How do you get a small helical protein to grip a surface made mostly of loops? Our target is a nuclear transport factor 2 family protein from Burkholderiales, and the site is rich in proline and glycine, with some aromatic, aliphatic and charged side chains among them. A binder has to cover nonpolar surface without stranding the polar groups beside it.

Here is the target: MDALHALIDRYCQGWSDPDADTRARLLREVLTPDATYADPHTPAALPVDALIGHIAAVMARFPGAQVRRTSRVDVHHDAARFHWQVALAGGGTLPESVDFIDLEPGHGRIRRIVGFFGPIDPRGAVSLL

And here is the starting design, a minibinder of 63 residues: MVTKEELENYLENMIRYFEAQKKDLSAEPPSEMTPAQKEDRKQAIDFFEWMIEYYEERKKQLQ

This is the structural model for those sequences.
Amino acid sequence: MDALHALIDRYCQGWSDPDADTRARLLREVLTPDATYADPHTPAALPVDALIGHIAAVMARFPGAQVRRTSRVDVHHDAARFHWQVALAGGGTLPESVDFIDLEPGHGRIRRIVGFFGPIDPRGAVSLL
Amino acid sequence: MVTKEELENYLENMIRYFEAQKKDLSAEPPSEMTPAQKEDRKQAIDFFEWMIEYYEERKKQLQ
Repeated sequence: MDALHALIDRYCQGWSDPDADTRARLLREVLTPDATYADPHTPAALPVDALIGHIAAVMARFPGAQVRRTSRVDVHHDAARFHWQVALAGGGTLPESVDFIDLEPGHGRIRRIVGFFGPIDPRGAVSLL
Repeated sequence: MVTKEELENYLENMIRYFEAQKKDLSAEPPSEMTPAQKEDRKQAIDFFEWMIEYYEERKKQLQ
């Protein structure tokens, strides 16, 4: 497993670890100090400290759940994307979602995360003929 | 620049998505679920309701 996949999996552990201090440490290791996070549920793009609080609030609804990467990480230039889902403690799952990320040069850390819930809606597709 | 119509369409799509997820999950009868499976189902339904309420409120604020 390459370094980029390991980085993304450590990011997912920053959501999943039951210990709040461990989650915060992991996120500060994998994110640049100026990183931002946004998904459709956040009111704005969140800096790292606000993201840590956001994760705590979301994951409190799912005691024992895990956020896991469910696809390979696609990458080009300093941009990447991957699928993820919540695996619930009883063996169930929430639907798969996608994150798009910007990486710092050298790809050691993440500079920006933008997530979308669920798949792209295929309704309204246009023909490419 | 995001237009009001584009944002309203996105919020409506998110409501529709989470309502469909909730409907699909609620349609399965819980007749032979373990306690852990019942808790998972409750957590998922509660999450979908939370999302729907959030997006409905955001949609109202655009009006």

Every structure and every effect on binding you will meet is computed, and none is measured.

At the start, the binder's first helix lays Y10 against target P40, M14 and F18 against target F117, and Y17 against target G118 and P119. On the second helix, D40 hydrogen-bonds to the target backbone at G90, G91 and G92, while F47 and F48 share target L94, and W50, M51 and Y54 gather around target H41. A script picks the replacements, always in the binder, and each trial is built on and compared with the best design so far, which I call the current lead.

We begin with N13Y+W50Q, and predicted affinity stays about level. On the first helix, N13 only grazes target D121, whereas tyrosine lies along P119, I120 and D121 and hydrogen-bonds to the P119 backbone. On the second, W50 gives up packing against target H41 and R61 for a glutamine hydrogen bond to R61. A gain may be cancelling a loss, but we cannot separate them. Neither replacement is kept.

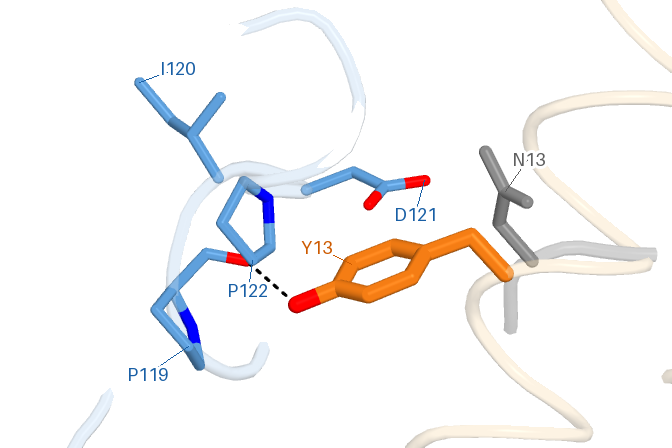
Here is N13Y beside target P119, I120, D121 and P122, with the old side chain gray, the new one orange and the target residues blue. These views use one predicted model apiece and draw its polar contacts as dashes; some don't hold up in repeat predictions, and the text doesn't count them.

Next comes D40N+W50Q+M51N, and computed binding goes down sharply. The binder can no longer be placed reliably, so I can describe only what we remove: the carboxylate at the target's glycine loop, and the tryptophan and methionine against target H41. Backbone NH groups generally suit a carboxylate better than a neutral amide, but any of these second-helix replacements could be responsible.

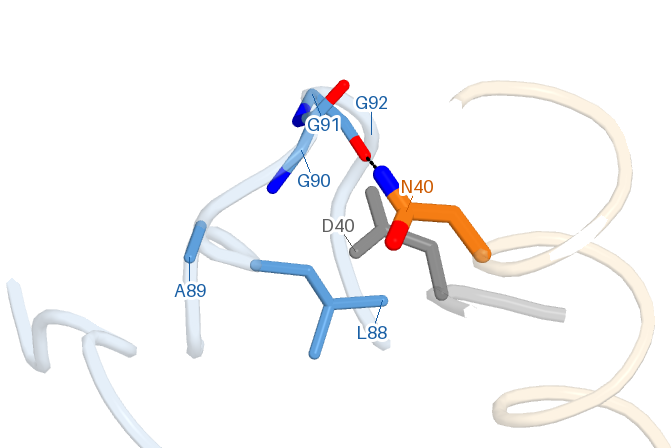
D40N is shown with the target loop from L88 to G92.

With F18Y+D46A, predicted affinity hardly moves. Binder F18 rests on target F117, while tyrosine only brushes F117 and G118. Binder D46, on the second helix, has just a glancing contact with target R61, and alanine has no lasting one. The design seems to tolerate this loosening, and the start remains the current lead.

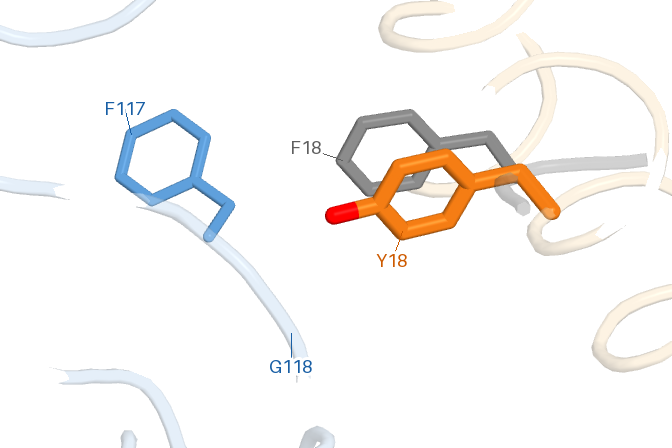
F18Y appears beside target F117 and G118.

Now take Y17L+Y54W. Predicted affinity falls. Leucine at 17 keeps target P119 but lets go of G118. Tryptophan at 54 lies against target P40 and H41, yet lacks the tyrosine's hydrogen bond to the H41 backbone. Either the lost flat ring at 17 or the lost hydroxyl at 54 might explain the decline.

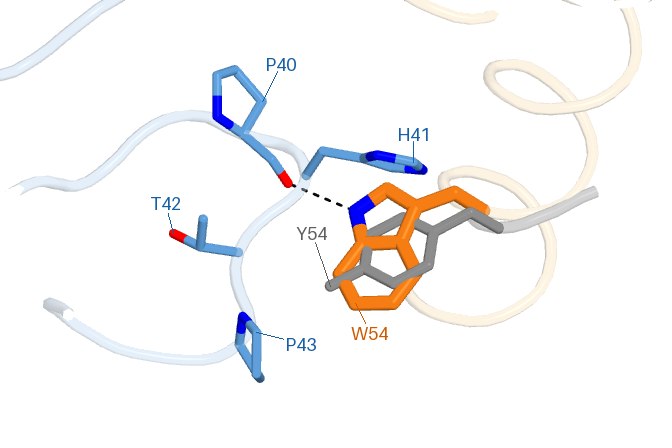
Y54W is drawn with target P40, H41, T42 and P43.

Q43L, on its own, leaves computed binding essentially unchanged. Glutamine and leucine both lean on target F62 from the second helix, which suggests that this contact needs only a modest stretch of side chain. We stay with glutamine.

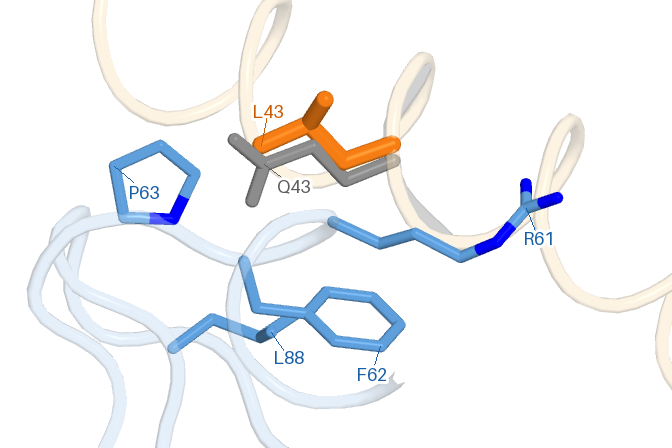
Q43L is shown among target R61, F62, P63 and L88.

The next trial is Q21V+D40V+Y55I, and predicted affinity falls steeply. Originally, binder Q21 touches target P95, Y55 touches target P40, and D40 holds the glycine loop. Afterwards there is no trustworthy arrangement to inspect. A valine side chain cannot hydrogen-bond, and this is another collapse in which D40 is replaced. That makes the aspartate look important, although it has company each time.

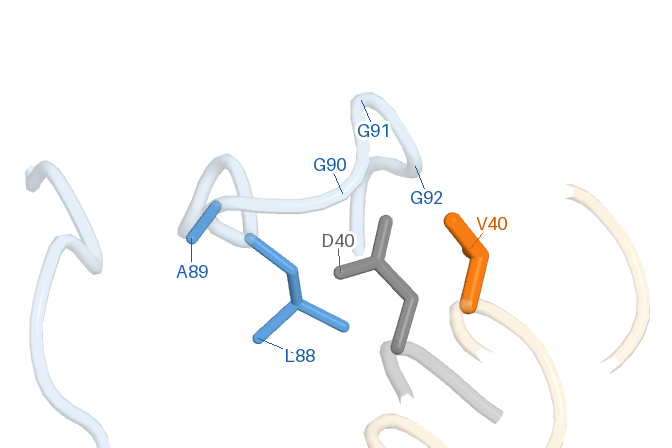
D40V is drawn against target L88, A89, G90, G91 and G92.

For Y10H+F18L, both on the first helix, computed binding goes a long way down. Y10 had reached target P40 and F18 target F117, and neither smaller side chain holds a stable contact. Binder F48 also slips off target L94. Lost reach is a plausible cause, though we cannot divide it between the positions.

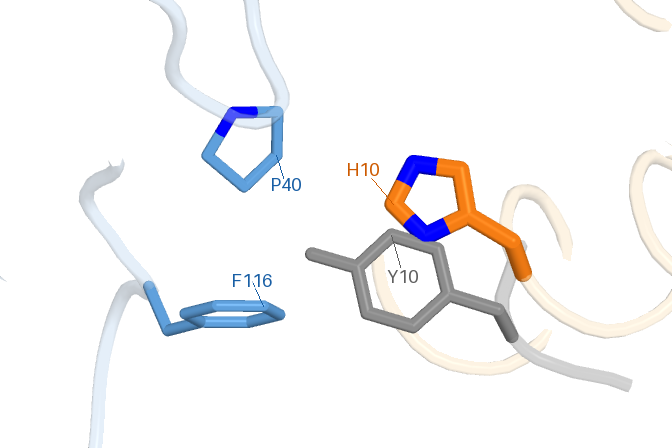
Y10H appears with target P40 and F116.

When we try Y17H+Y54W, computed binding goes down. Histidine merely skims target G118 and P119, where tyrosine packed, and W54 again covers target P40 and H41 without the backbone hydrogen bond. Because tryptophan accompanies both replacements of Y17, the ambiguity persists. The starting design is still the current lead.

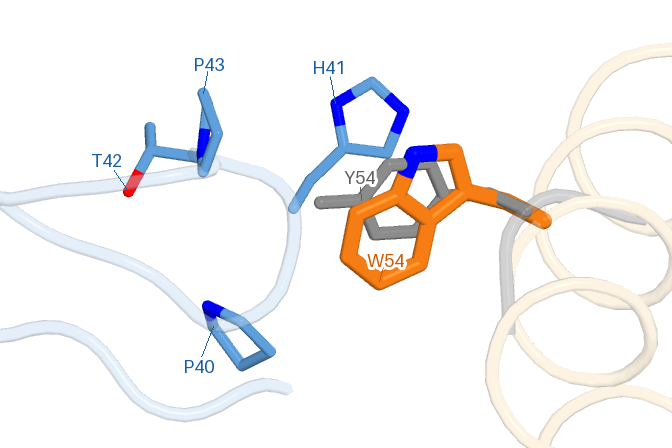
Y54W is shown beside the target stretch from P40 to P43.

Consider N13F+F18W+Y54V. Predicted affinity rises. In place of asparagine's faint touch on target D121, F13 spreads across P119, I120, D121 and P122. W18 retains target F117 and adds P95 and G118. Broad aromatic faces suit proline rings and the exposed backbone of glycine, so this is a reasonable source of the gain. V54 still touches target H41, without the hydrogen bond.

Elsewhere, binder D46 gains a salt bridge to target R61, while Y10 leaves target P40 and Y17 leaves target G118. No single replacement can take the credit, and all three pass into the current lead.

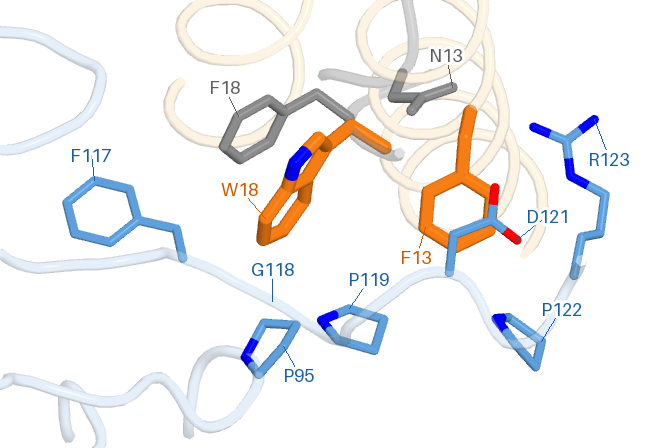
N13F and F18W are shown with target P95, F117, G118, P119, D121, P122 and R123.

From there we try A44W+D46E+R58Y, along the second helix, and predicted affinity falls heavily. Where alanine scarcely meets target L88 and L94, tryptophan presses on L88, G92, T93 and L94 and hydrogen-bonds to the T93 backbone. E46 preserves the salt bridge to target R61. But R58 had hydrogen-bonded to the backbone of target P40 and T42, and tyrosine finds no lasting contact. Losing arginine's donors may be costly, or tryptophan may crowd the loop. Notice that added contacts do not guarantee a better design.

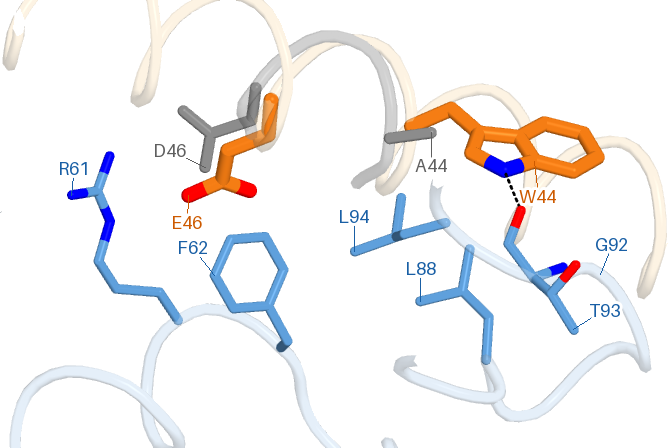
A44W and D46E appear with target R61, F62, L88, G92, T93 and L94.

M51Q comes alone, and computed binding goes up. Methionine, on the second helix, lay against target P40, H41 and F117. Glutamine stays against H41 and F117 and adds a hydrogen bond to H41. Around it, binder W50 also hydrogen-bonds to that histidine, Q43 bonds to the target P63 backbone, and Y17 reaches target P95. An amide of similar length probably suits the histidine's polar ring better than a thioether does. Q51 joins the current lead.

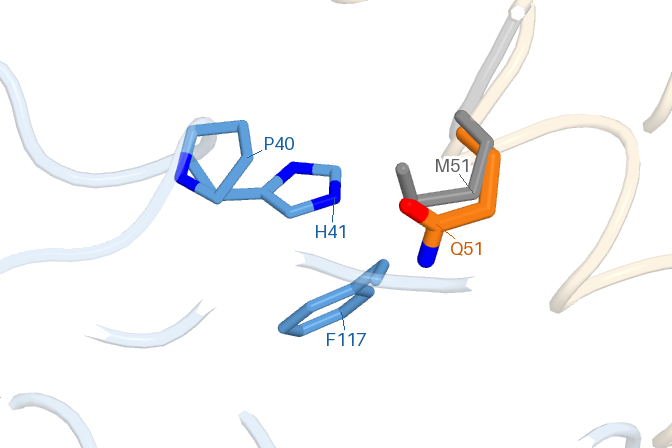
M51Q is drawn with target P40, H41 and F117.

With P30V+F47Y, predicted affinity rises. Position 30 lies in the binder's loop, and neither residue there engages the target consistently. At 47, tyrosine keeps target F62 and L94 and exchanges F117 for V86, on a strand, while binder Q51 loses its packing on target H41. The ring may sit better in this nonpolar patch, but no hydrogen bond appears for its hydroxyl, and an indirect effect of the loop is possible. Both replacements are carried forward.

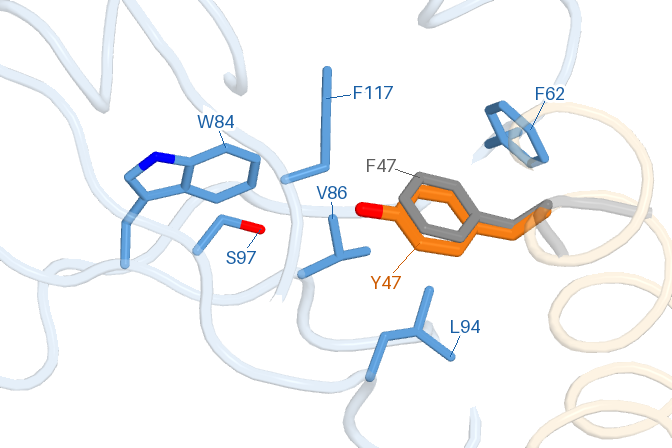
F47Y is shown among target F62, W84, V86, L94, S97 and F117.

Back on the first helix, W18Y sends computed binding down. Tryptophan spans target P95, F117 and G118, while tyrosine only grazes the latter two, and several second-helix contacts loosen, including F48 on target L94. Here the comparison is clean, and it suggests that the larger ring is what bridges this patch. We keep W18.

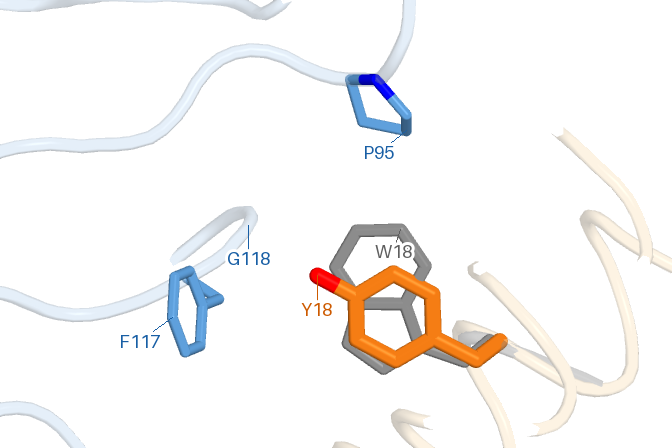
W18Y appears beside target P95, F117 and G118.

D24K+F48Y makes little difference to predicted affinity. Position 24, on the first helix, has no persistent target contact with either charge. Tyrosine at 48 covers target L94 and P95 just as phenylalanine does, so the shared ring presumably does the work. The current lead stands.

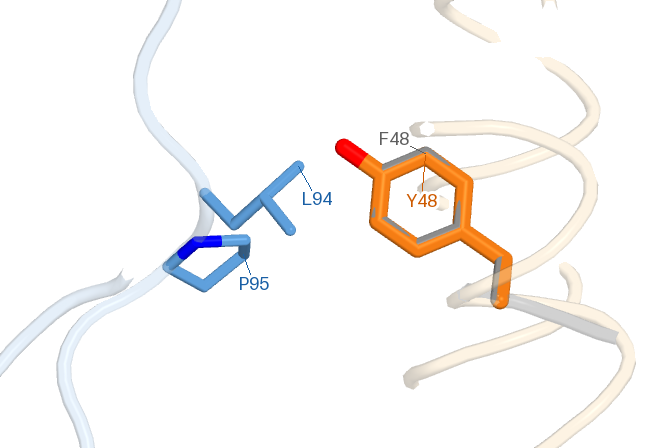
F48Y is drawn with target L94 and P95.

After M14Q+L25A, both on the first helix, computed binding is much the same. By now M14 only brushes target F117 and P119, and glutamine makes a hydrogen bond to the P119 backbone. Position 25 has no regular contact either way. Perhaps the new bond just repays the cost of taking an amide out of water. Neither is adopted.

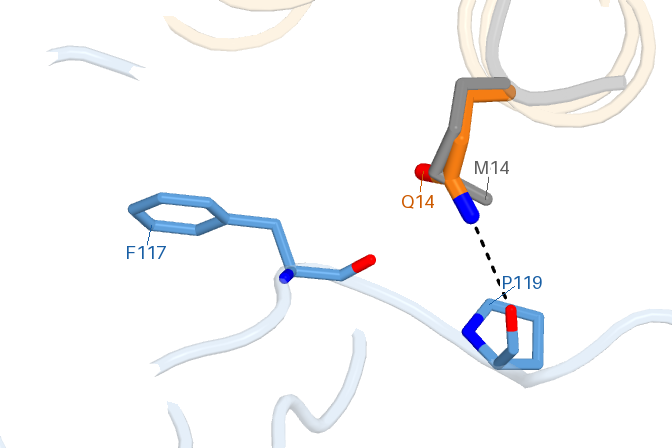
M14Q is shown beside target F117 and P119.

Then we have D46G+V54T+Q61E on the second helix, and predicted affinity holds steady. Glycine forfeits the salt bridge to target R61 and most of the contact with F62. Threonine keeps valine's packing on target P40 and H41 and adds a hydrogen bond to H41. Binder position 61 stays unengaged. These effects may offset each other or may each be small, and the current lead is unchanged.

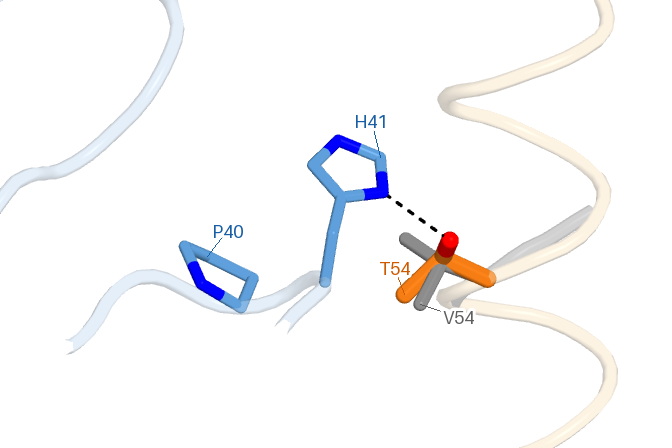
V54T appears with target P40 and H41.

Q43L returns in this altered background, and computed binding stays about where it is. Glutamine now both touches target F62 and hydrogen-bonds to the P63 backbone, whereas leucine settles against target L88. The trade seems roughly even, and glutamine stays.

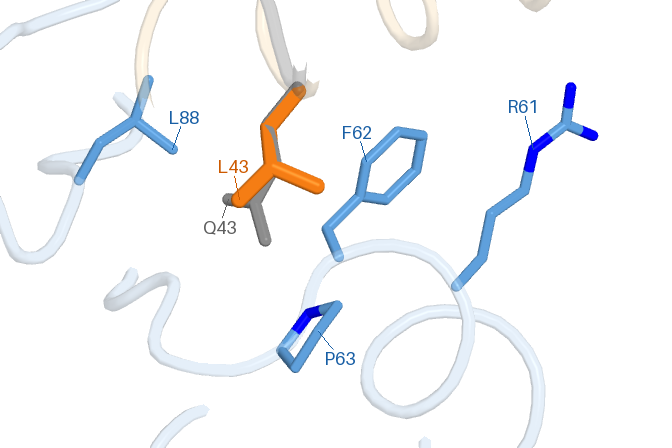
Q43L is drawn with target R61, F62, P63 and L88.

So the best design overall carries N13F+F18W+P30V+F47Y+M51Q+Y54V. Its predicted affinity is far above that of the start, and its interface is modelled with confidence.

Here is its sequence: MVTKEELENYLEFMIRYWEAQKKDLSAEPVSEMTPAQKEDRKQAIDYFEWQIEVYEERKKQLQ

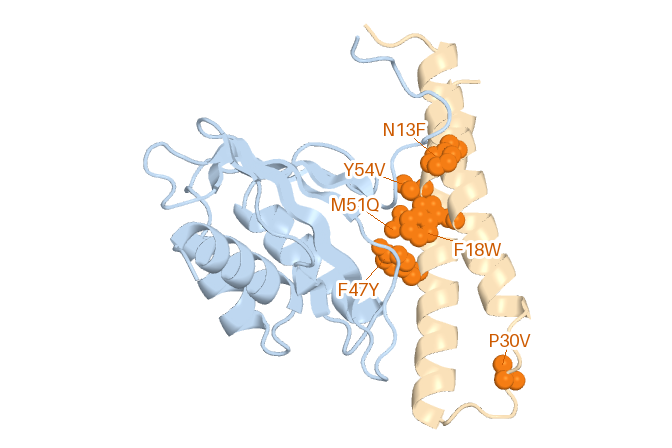
The whole final complex has the target in pale blue and the binder in pale orange, with side chains that differ from the start as orange spheres.

What, then, does this target want? On the binder's first helix, the predictions favor broad aromatic faces over the target's prolines: F13 along P119 to P122, Y17 on P95 and P119, and W18 across P95, F117 and G118. Of these, the tryptophan has the most direct support.

On the second helix, they favor rings in the middle, with Y47 on target F62, V86 and L94, phenylalanine or tyrosine at 48, and W50 between target H41 and F62. Glutamine is preferred to methionine at 51, although in the final model its clear contact is with target F117, so the earlier histidine bond may not be the whole reason. Flanking these, the favored designs keep charged side chains that hydrogen-bond to target backbone: D40 at the glycine loop, and R58 at P40 and T42. Positions 14, 43 and 46 look more forgiving, and valine or threonine serves at 54.

The predictions argue against a smaller side chain at 18. With less certainty, because the replacements came in groups, they also argue against giving up D40 or R58, shrinking Y10 or Y17, and putting tryptophan at 44 or 54.